A lone glycine, with no side chain to cover its backbone, stands out among the arginines and small hydrophobic residues of this binding site. It belongs to the target, a metalloregulator of the ArsR/SmtB transcription factor family from Streptomyces.

Target sequence: MDAQQTRAAVAVLKALADPTRFTVLWELGRGERPVGELAELAGVQVAAVSQHLARLRSAGLVVSRREGTRIYYRAAGDHVRALLEDAFLVAGAVADSPGARRRPGPDA

Starting minibinder, 88 residues: PPESIDELLRRLEAKKEDYRAQFPKLLEGNAEQAEEEGLDEEEAREIRRDAIEAFGAEREYSYQEEIGKYKGLSEEERRRVIRFLANQ

In silico complex, binder last:
């Protein structure tokens, strides 16, 4: 992997390094949504989610379309959804790893 | 409070057209967020522009929905709405 590919991959991960942006993108992996609905789902103001969507779009993680007076967003592709699912799988594996506080006994 | 539904509608149309006045938090936070994330100035400008468009479109939709509600009212319903707003 060359240096340009490495920079691009890191930029994707940086775009996801925010709990609200992660949540917004997660919801977009489950279906196309307008800005106002995403604000409700993420529990933030429309102005804040508009900034998050612009940041995600700049990173190539979402695409938008205008229908009438509304702008709708969706995840850029199935690979984006898969990335988020893998992030949860990795987080779960880390929480279950040997040495986790949850269990003092033998490794399961 | 507005004296009539026609005046309320004129006020809503004016607010719909002035979406930049509705972005105080967006304008205040953009530079800080870009610096925290290590974005260059051109990237930050593009993100800000895109955020303004997304916010403006959603605000326009919300005002259009509200305007549509009031345009569909009967004369008696219009009087009730104006009386209700005057008591707020």
């Amino acid at each position: 992997m060359d240096a340009q590919q490495t920079r691009a991959a890191v930029a994707v991960l940086k775009a996801l390094a925010d709990p609200t942006r992660f949540t917004v993108l997660w919801e977009l992996g489950r279906g196309e949504r307008p800005v106002g609905e995403l604000a409700e789902l993420a529990g933030v103001q429309v102005a804040a989610v508009s900034q998050h969507l612009a940041r995600l779009r700049s990173a190539g993680l979402v695409v938008s379309r205008r229908e009438g007076t509304r702008i709708y967003y969706r995840a850029a592709g199935d690979h984006v959804r898969a990335l988020l699912e893998d992030a949860f799988l990795v987080a779960g594996a880390v929480a279950d790893s040997p040495g986790a506080r949850r269990r003092p006994g033998p490794d399961a | 409070p507005p004296e009539s539904i026609d005046e309320l509608l004129r006020r809503l149309e004016a607010k719909k057209e002035d979406y930049r006045a509705q972005f105080p938090k967006l304008l205040e936070g953009n530079a800080e967020q870009a610096e925290e994330e290590g974005l260059d100035e051109e990237e930050a400008r593009e993100i800000r522009r895109d955020a303004i468009e997304a916010f403006g479109a959603e605000r326009e939709y919300s005002y259009q929905e509200e305007i549509g509600k009031y345009k569909g009212l009967s004369e008696e319903e219009r009087r009730r709405v104006i009386r209700f707003l005057a008591n707020q």

All structures and binding outcomes here are computed predictions, not measurements.

The starting binder meets the target mainly through its second helix, which combines hydrophobic contacts with salt bridges to target arginines. Each variant is compared with the parent, the best design so far, and its mutations are carried forward only if it becomes the new parent.

## Variant 1

With Q33->E and K71->P, we'd expect much stronger binding than the parent's. In the binder's first helix, Q33 only grazes target R21, whereas E33 forms a salt bridge with it and rests against target R55. Binder Y19 and Q22 also gain contacts around target V46, while binder L39 and A51 lose theirs. Binder position 71 lies in a loop and makes no lasting target contact either way.

An acid plausibly suits these arginines, and proline may stiffen the loop, but neither mutation can be credited alone. This variant becomes the parent.

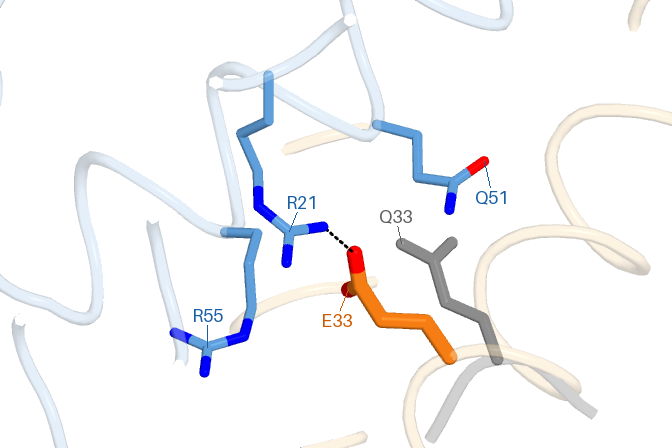
Q33->E beside target R21, Q51 and R55, with the old side chain in gray, the new one in orange and target residues in blue. Only one of the repeated predictions is pictured each time, with dashes for its possible hydrogen bonds; only those that persist from model to model count as bonds in the text.

## Variant 2

E58->N and Y61->D in the binder are predicted to weaken binding. In the second helix, E58 lies against target V35, G36 and V46, hydrogen-bonds to the G36 backbone and pairs with target R70. The shorter, neutral asparagine keeps only the valine contacts. Binder D61 trades tyrosine's hydrogen bond to R70 for a salt bridge, which apparently does not compensate.

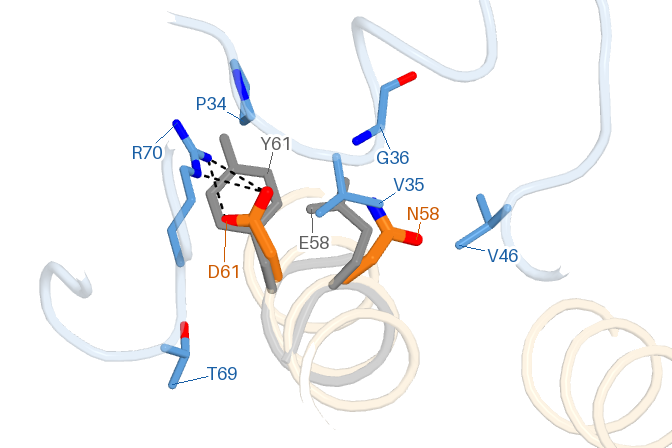
E58->N and Y61->D with target V35, G36, V46 and R70.

## Variant 3

For G29->S and R49->S, predicted affinity shows no real departure from the parent's. Binder G29, in the first helix, makes a backbone hydrogen bond to target Q51, which serine only brushes. Binder E33 picks up a hydrogen bond to Q51, perhaps offsetting the loss. Position 49, in the second helix, has no lasting target contact before or after.

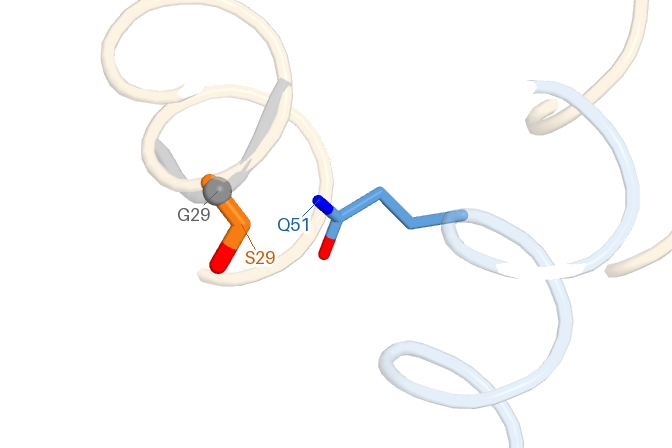
G29->S beside target Q51.

## Variant 4

According to the prediction, E33->Q with F55->W makes the binder no better or worse at holding the target. Tryptophan preserves the second helix's contacts with target V46 and A47 and its backbone hydrogen bond to target S50, so a larger ring seems to fit. Binder Q33 stays against target R55 but loses the bridge to R21. That cautions against attributing the gain in variant 1 to this bridge alone.

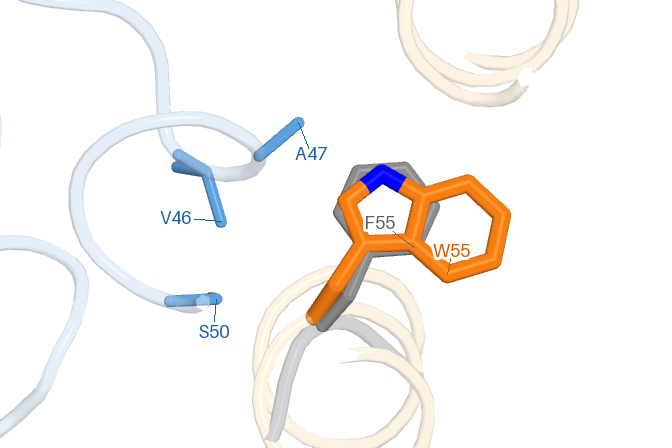
F55->W with target V46, A47 and S50.

## Variant 5

Y19->W and I47->S yield a binder predicted to grip the target far less firmly than the parent. In the first helix, W19 still meets target V46. In the second, I47 spans target A54, R55 and S58, whereas serine hardly reaches even A54. Lost hydrophobic packing is the likelier cause, although the tryptophan may contribute.

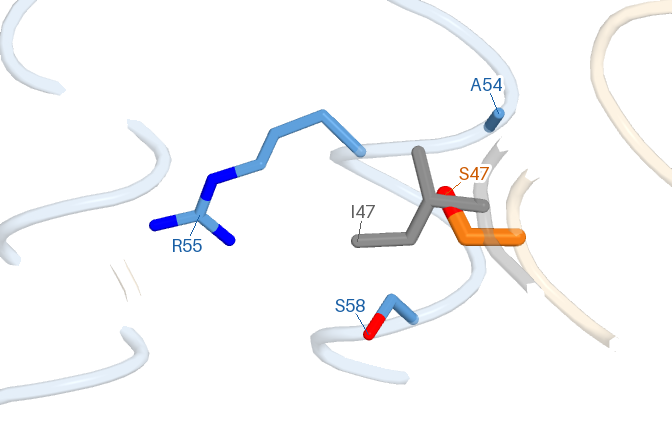
I47->S with target A54, R55 and S58.

## Variant 6

For N30->L with E33->L, we'd expect binding on par with the parent's. Binder N30 only skims target Q51, while L30 settles against it and makes a backbone hydrogen bond as binder G29 loses its own. Binder L33 keeps the contact with target R55 but cannot pair with R21. A gain and a loss may cancel, or both may be small.

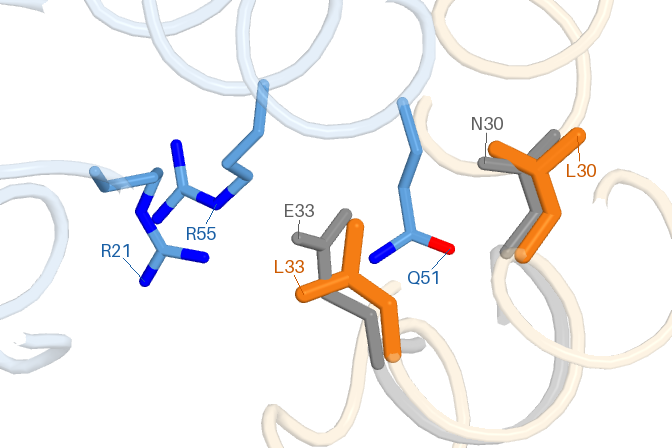
E33->L and N30->L with target R21, Q51 and R55.

## Variant 7

D50->W and E58->Y in the binder greatly weaken predicted binding. Both put rings in place of second-helix acids. W50 spreads over target A54, R57 and S58 but gives up the salt bridge to R57, which binder E53 takes on. Y58 still covers target V35, G36 and V46, without the G36 hydrogen bond or the bridge to target R70. Bulk seems a poor substitute for these polar interactions.

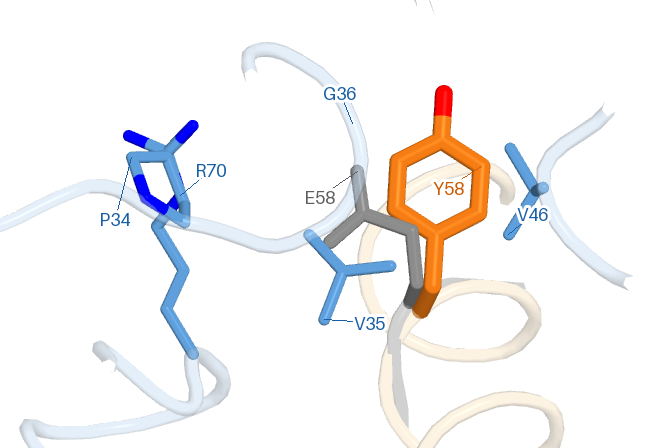
E58->Y with target V35, G36, V46 and R70.

## Variant 8

With K25->E and I47->E, predicted affinity declines from the parent's. Position 25, in the first helix, only grazes target Q45 with either charge. Binder E47 keeps isoleucine's neighbours and adds a hydrogen bond to target S58, while binder E33 slips off target R55. One possible explanation is that partly burying a carboxylate costs more than the new bond returns.

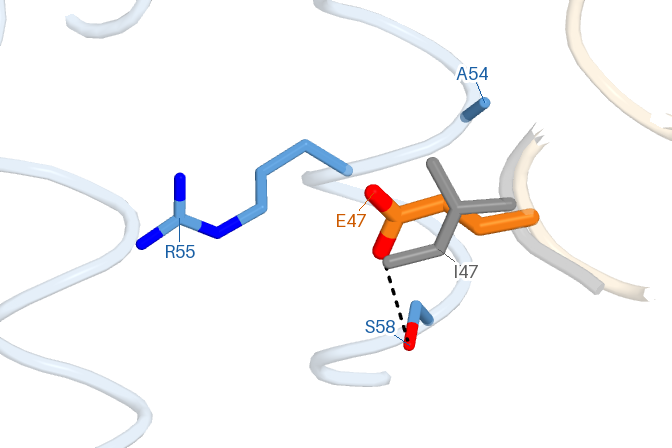
I47->E with target A54, R55 and S58.

## Variant 9

According to the prediction, E33->D and R59->M leave the binder about as good at holding the target. The shorter acid retains the bridge to target R21 and exchanges contact with target R55 for a hydrogen bond to Q51, so side-chain length appears negotiable here. Position 59, in the second helix, has no steady target partner as either residue.

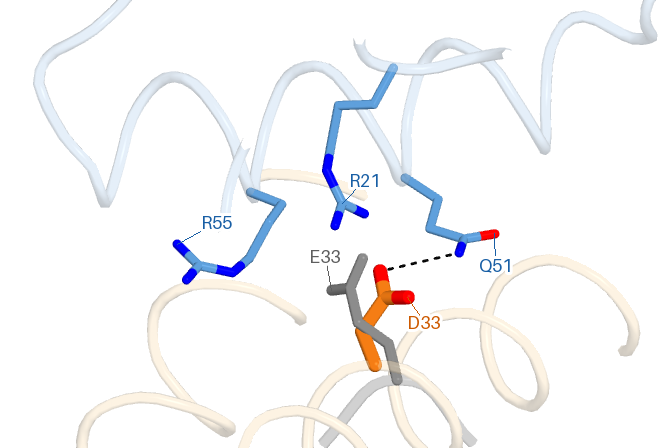
E33->D with target R21, Q51 and R55.

## Variant 10

A54->R and A57->T yield a binder whose modelled grip is far weaker than the parent's. Both alanines sit in the second helix, with binder A54 against target S50. Arginine there reaches target Y73 and hydrogen-bonds to it, but brings positive charge close to target R57 and R66. The bridge from binder E53 to R66 also disappears. Since binder T57 keeps alanine's contact with target I71, repulsion is the more probable cause.

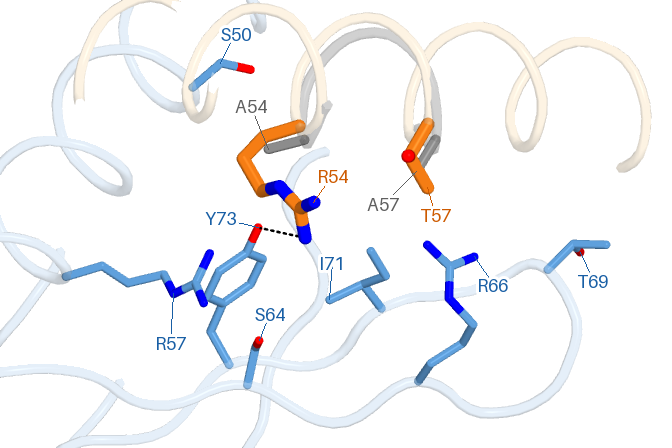
A54->R and A57->T with target S50, R57, R66, I71 and Y73.

## Variant 11

For K25->H with E58->V, we'd expect weaker binding than the parent's. Binder position 25 merely shifts its glancing contact from target Q45 to Q51. Binder V58 still fits against target V35, G36 and V46, but its side chain can neither hydrogen-bond to G36 nor pair with target R70. This again suggests that glutamate supplies more than shape.

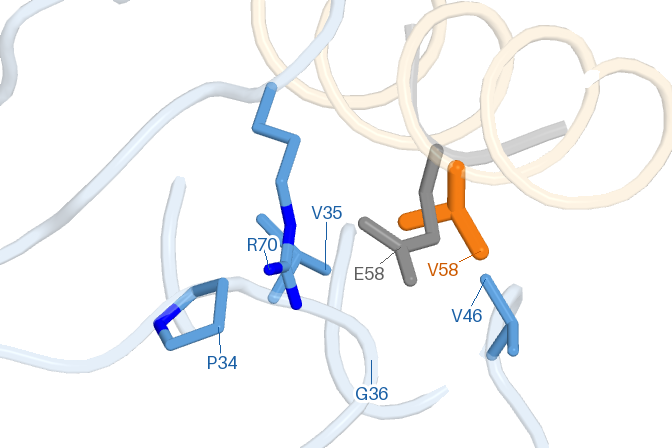
E58->V with target V35, G36, V46 and R70.

## Variant 12

R20->L and G29->S in the binder leave predicted binding essentially unchanged. Position 20, in the first helix, makes no sustained target contact in either form. Binder S29 again loses the backbone hydrogen bond to target Q51, while binder N30 and E33 form hydrogen bonds to it. This glutamine seems able to change partners at little cost.

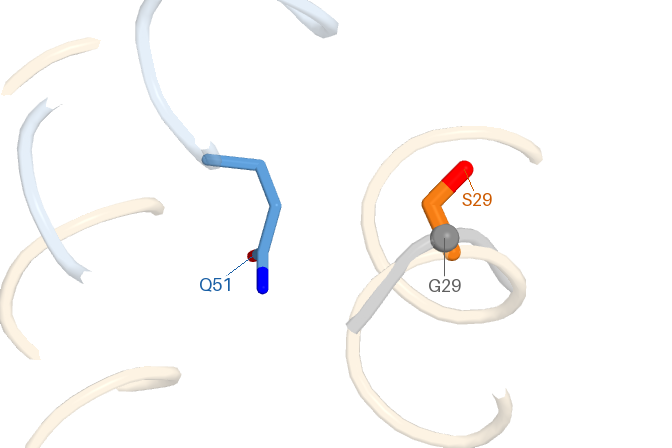
G29->S next to target Q51.

## Variant 13

For Y19->I and Q22->L, predicted affinity falls far below the parent's. In the first helix, Q22 lies against target Q45 and A47 and hydrogen-bonds to the backbone of V46 and A47. Leucine lacks the side-chain amide and keeps only the Q45 contact. Binder I19 also loses tyrosine's contact with target V46. Either loss could matter, and this variant cannot separate them.

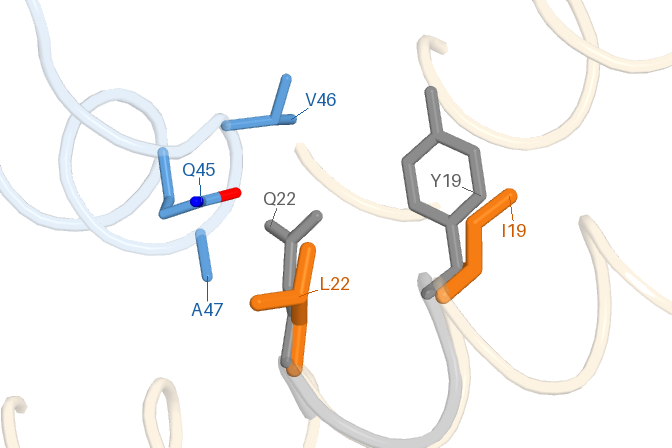
Q22->L and Y19->I with target Q45, V46 and A47.

## Variant 14

According to the prediction, P1->S and N30->L make the binder better at holding the target. Binder position 1, in the terminal loop, has no lasting target contact before or after. L30 nestles against target Q51, which asparagine only skimmed.

Closer packing and leucine's preference for helices are plausible reasons, though the terminal serine may contribute. In variant 6, losing E33 may have masked such a benefit. This variant becomes the parent.

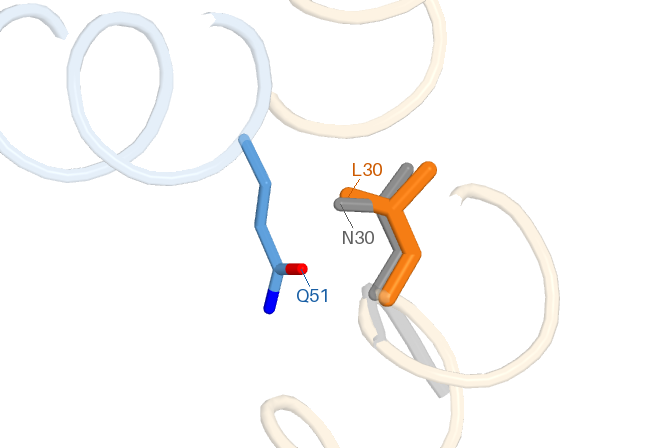
N30->L beside target Q51.

## Variant 15

D50->Y and E58->V yield a binder expected to grip less firmly than the new parent. Y50 covers target A54, R57 and S58 but forfeits the R57 salt bridge. V58 touches target V35 and V46 while losing G36 and R70. New polar contacts elsewhere, including a bridge from binder E53 to target R57, apparently fail to replace what the acids provided.

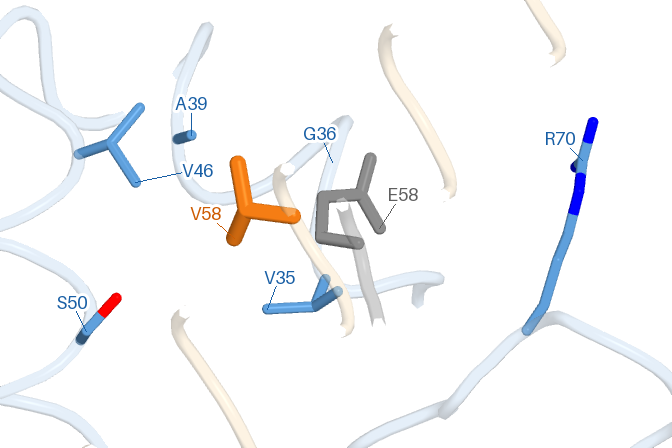
E58->V with target V35, G36, V46 and R70.

## Variant 16

With E33->K and Y61->R, we'd expect much weaker binding than the parent's. In this parent, E33 bridges to target R21 and R55. Lysine finds target D18 instead, but sits near the like-charged R21. Binder R61 lies against target R70 as tyrosine did, now adding positive charge beside it. Because neutral residues at binder position 33 are tolerated in earlier variants, repulsion at one or both positions is a likelier cause than lost bridges alone.

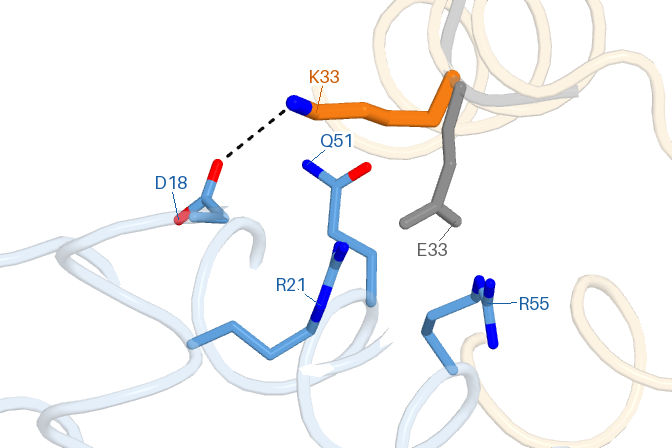
E33->K with target D18, R21, Q51 and R55.

## Variant 17

F55->V and E58->D in the binder are predicted to weaken binding. V55 keeps contact with target A47 but loses V46 and the backbone hydrogen bond to target S50. D58 retains the negative charge, yet loses target G36 and R70, suggesting that it is too short. The decline could come from either mutation or both.

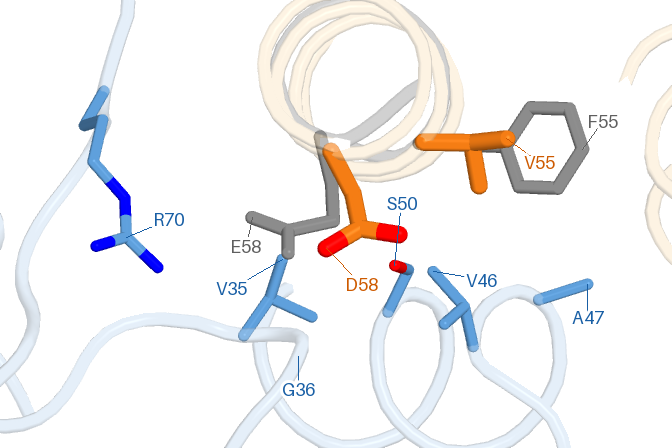
E58->D and F55->V with target V35, G36, V46, A47, S50 and R70.

## The resulting design

The best design is variant 14, which carries P1->S, N30->L, Q33->E and K71->P. It is predicted to bind far better than the starting design, and its interface is modelled with confidence.

Final sequence: SPESIDELLRRLEAKKEDYRAQFPKLLEGLAEEAEEEGLDEEEAREIRRDAIEAFGAEREYSYQEEIGKYPGLSEEERRRVIRFLANQ

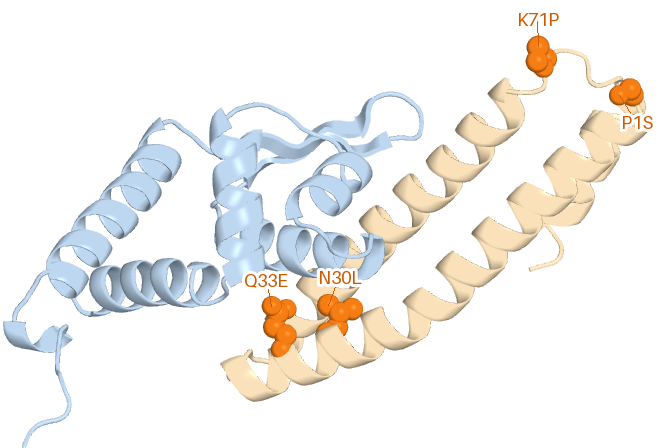
The final complex, with the target in pale blue, the binder in pale orange and side chains that differ from the start as orange spheres.

## What this target wants

Because the mutations come in pairs, preferences at single positions are inferences. Along the binder's second helix, the predictions favor glutamate at 58, which reaches both the backbone of target G36 and the charge of R70. Every variant that replaces it fares worse. They also favor hydrophobic I47, small residues at 54 and 57, an aromatic ring at 55 and, less certainly, an acid at 50 facing target R57.

Along the first helix, the predictions favor keeping Y19 and Q22 against the target stretch from Q45 to A47, with leucine at 30 against target Q51. An acid at binder position 33 complements target R21 and R55, though neutral residues appear tolerated.

The predictions argue against positive charge at binder positions 33, 54 and 61, all of which face target arginines. They also disfavor a small polar or charged residue at 47, and hydrophobic replacements for the hydrogen-bonding side chains at 22 and 58.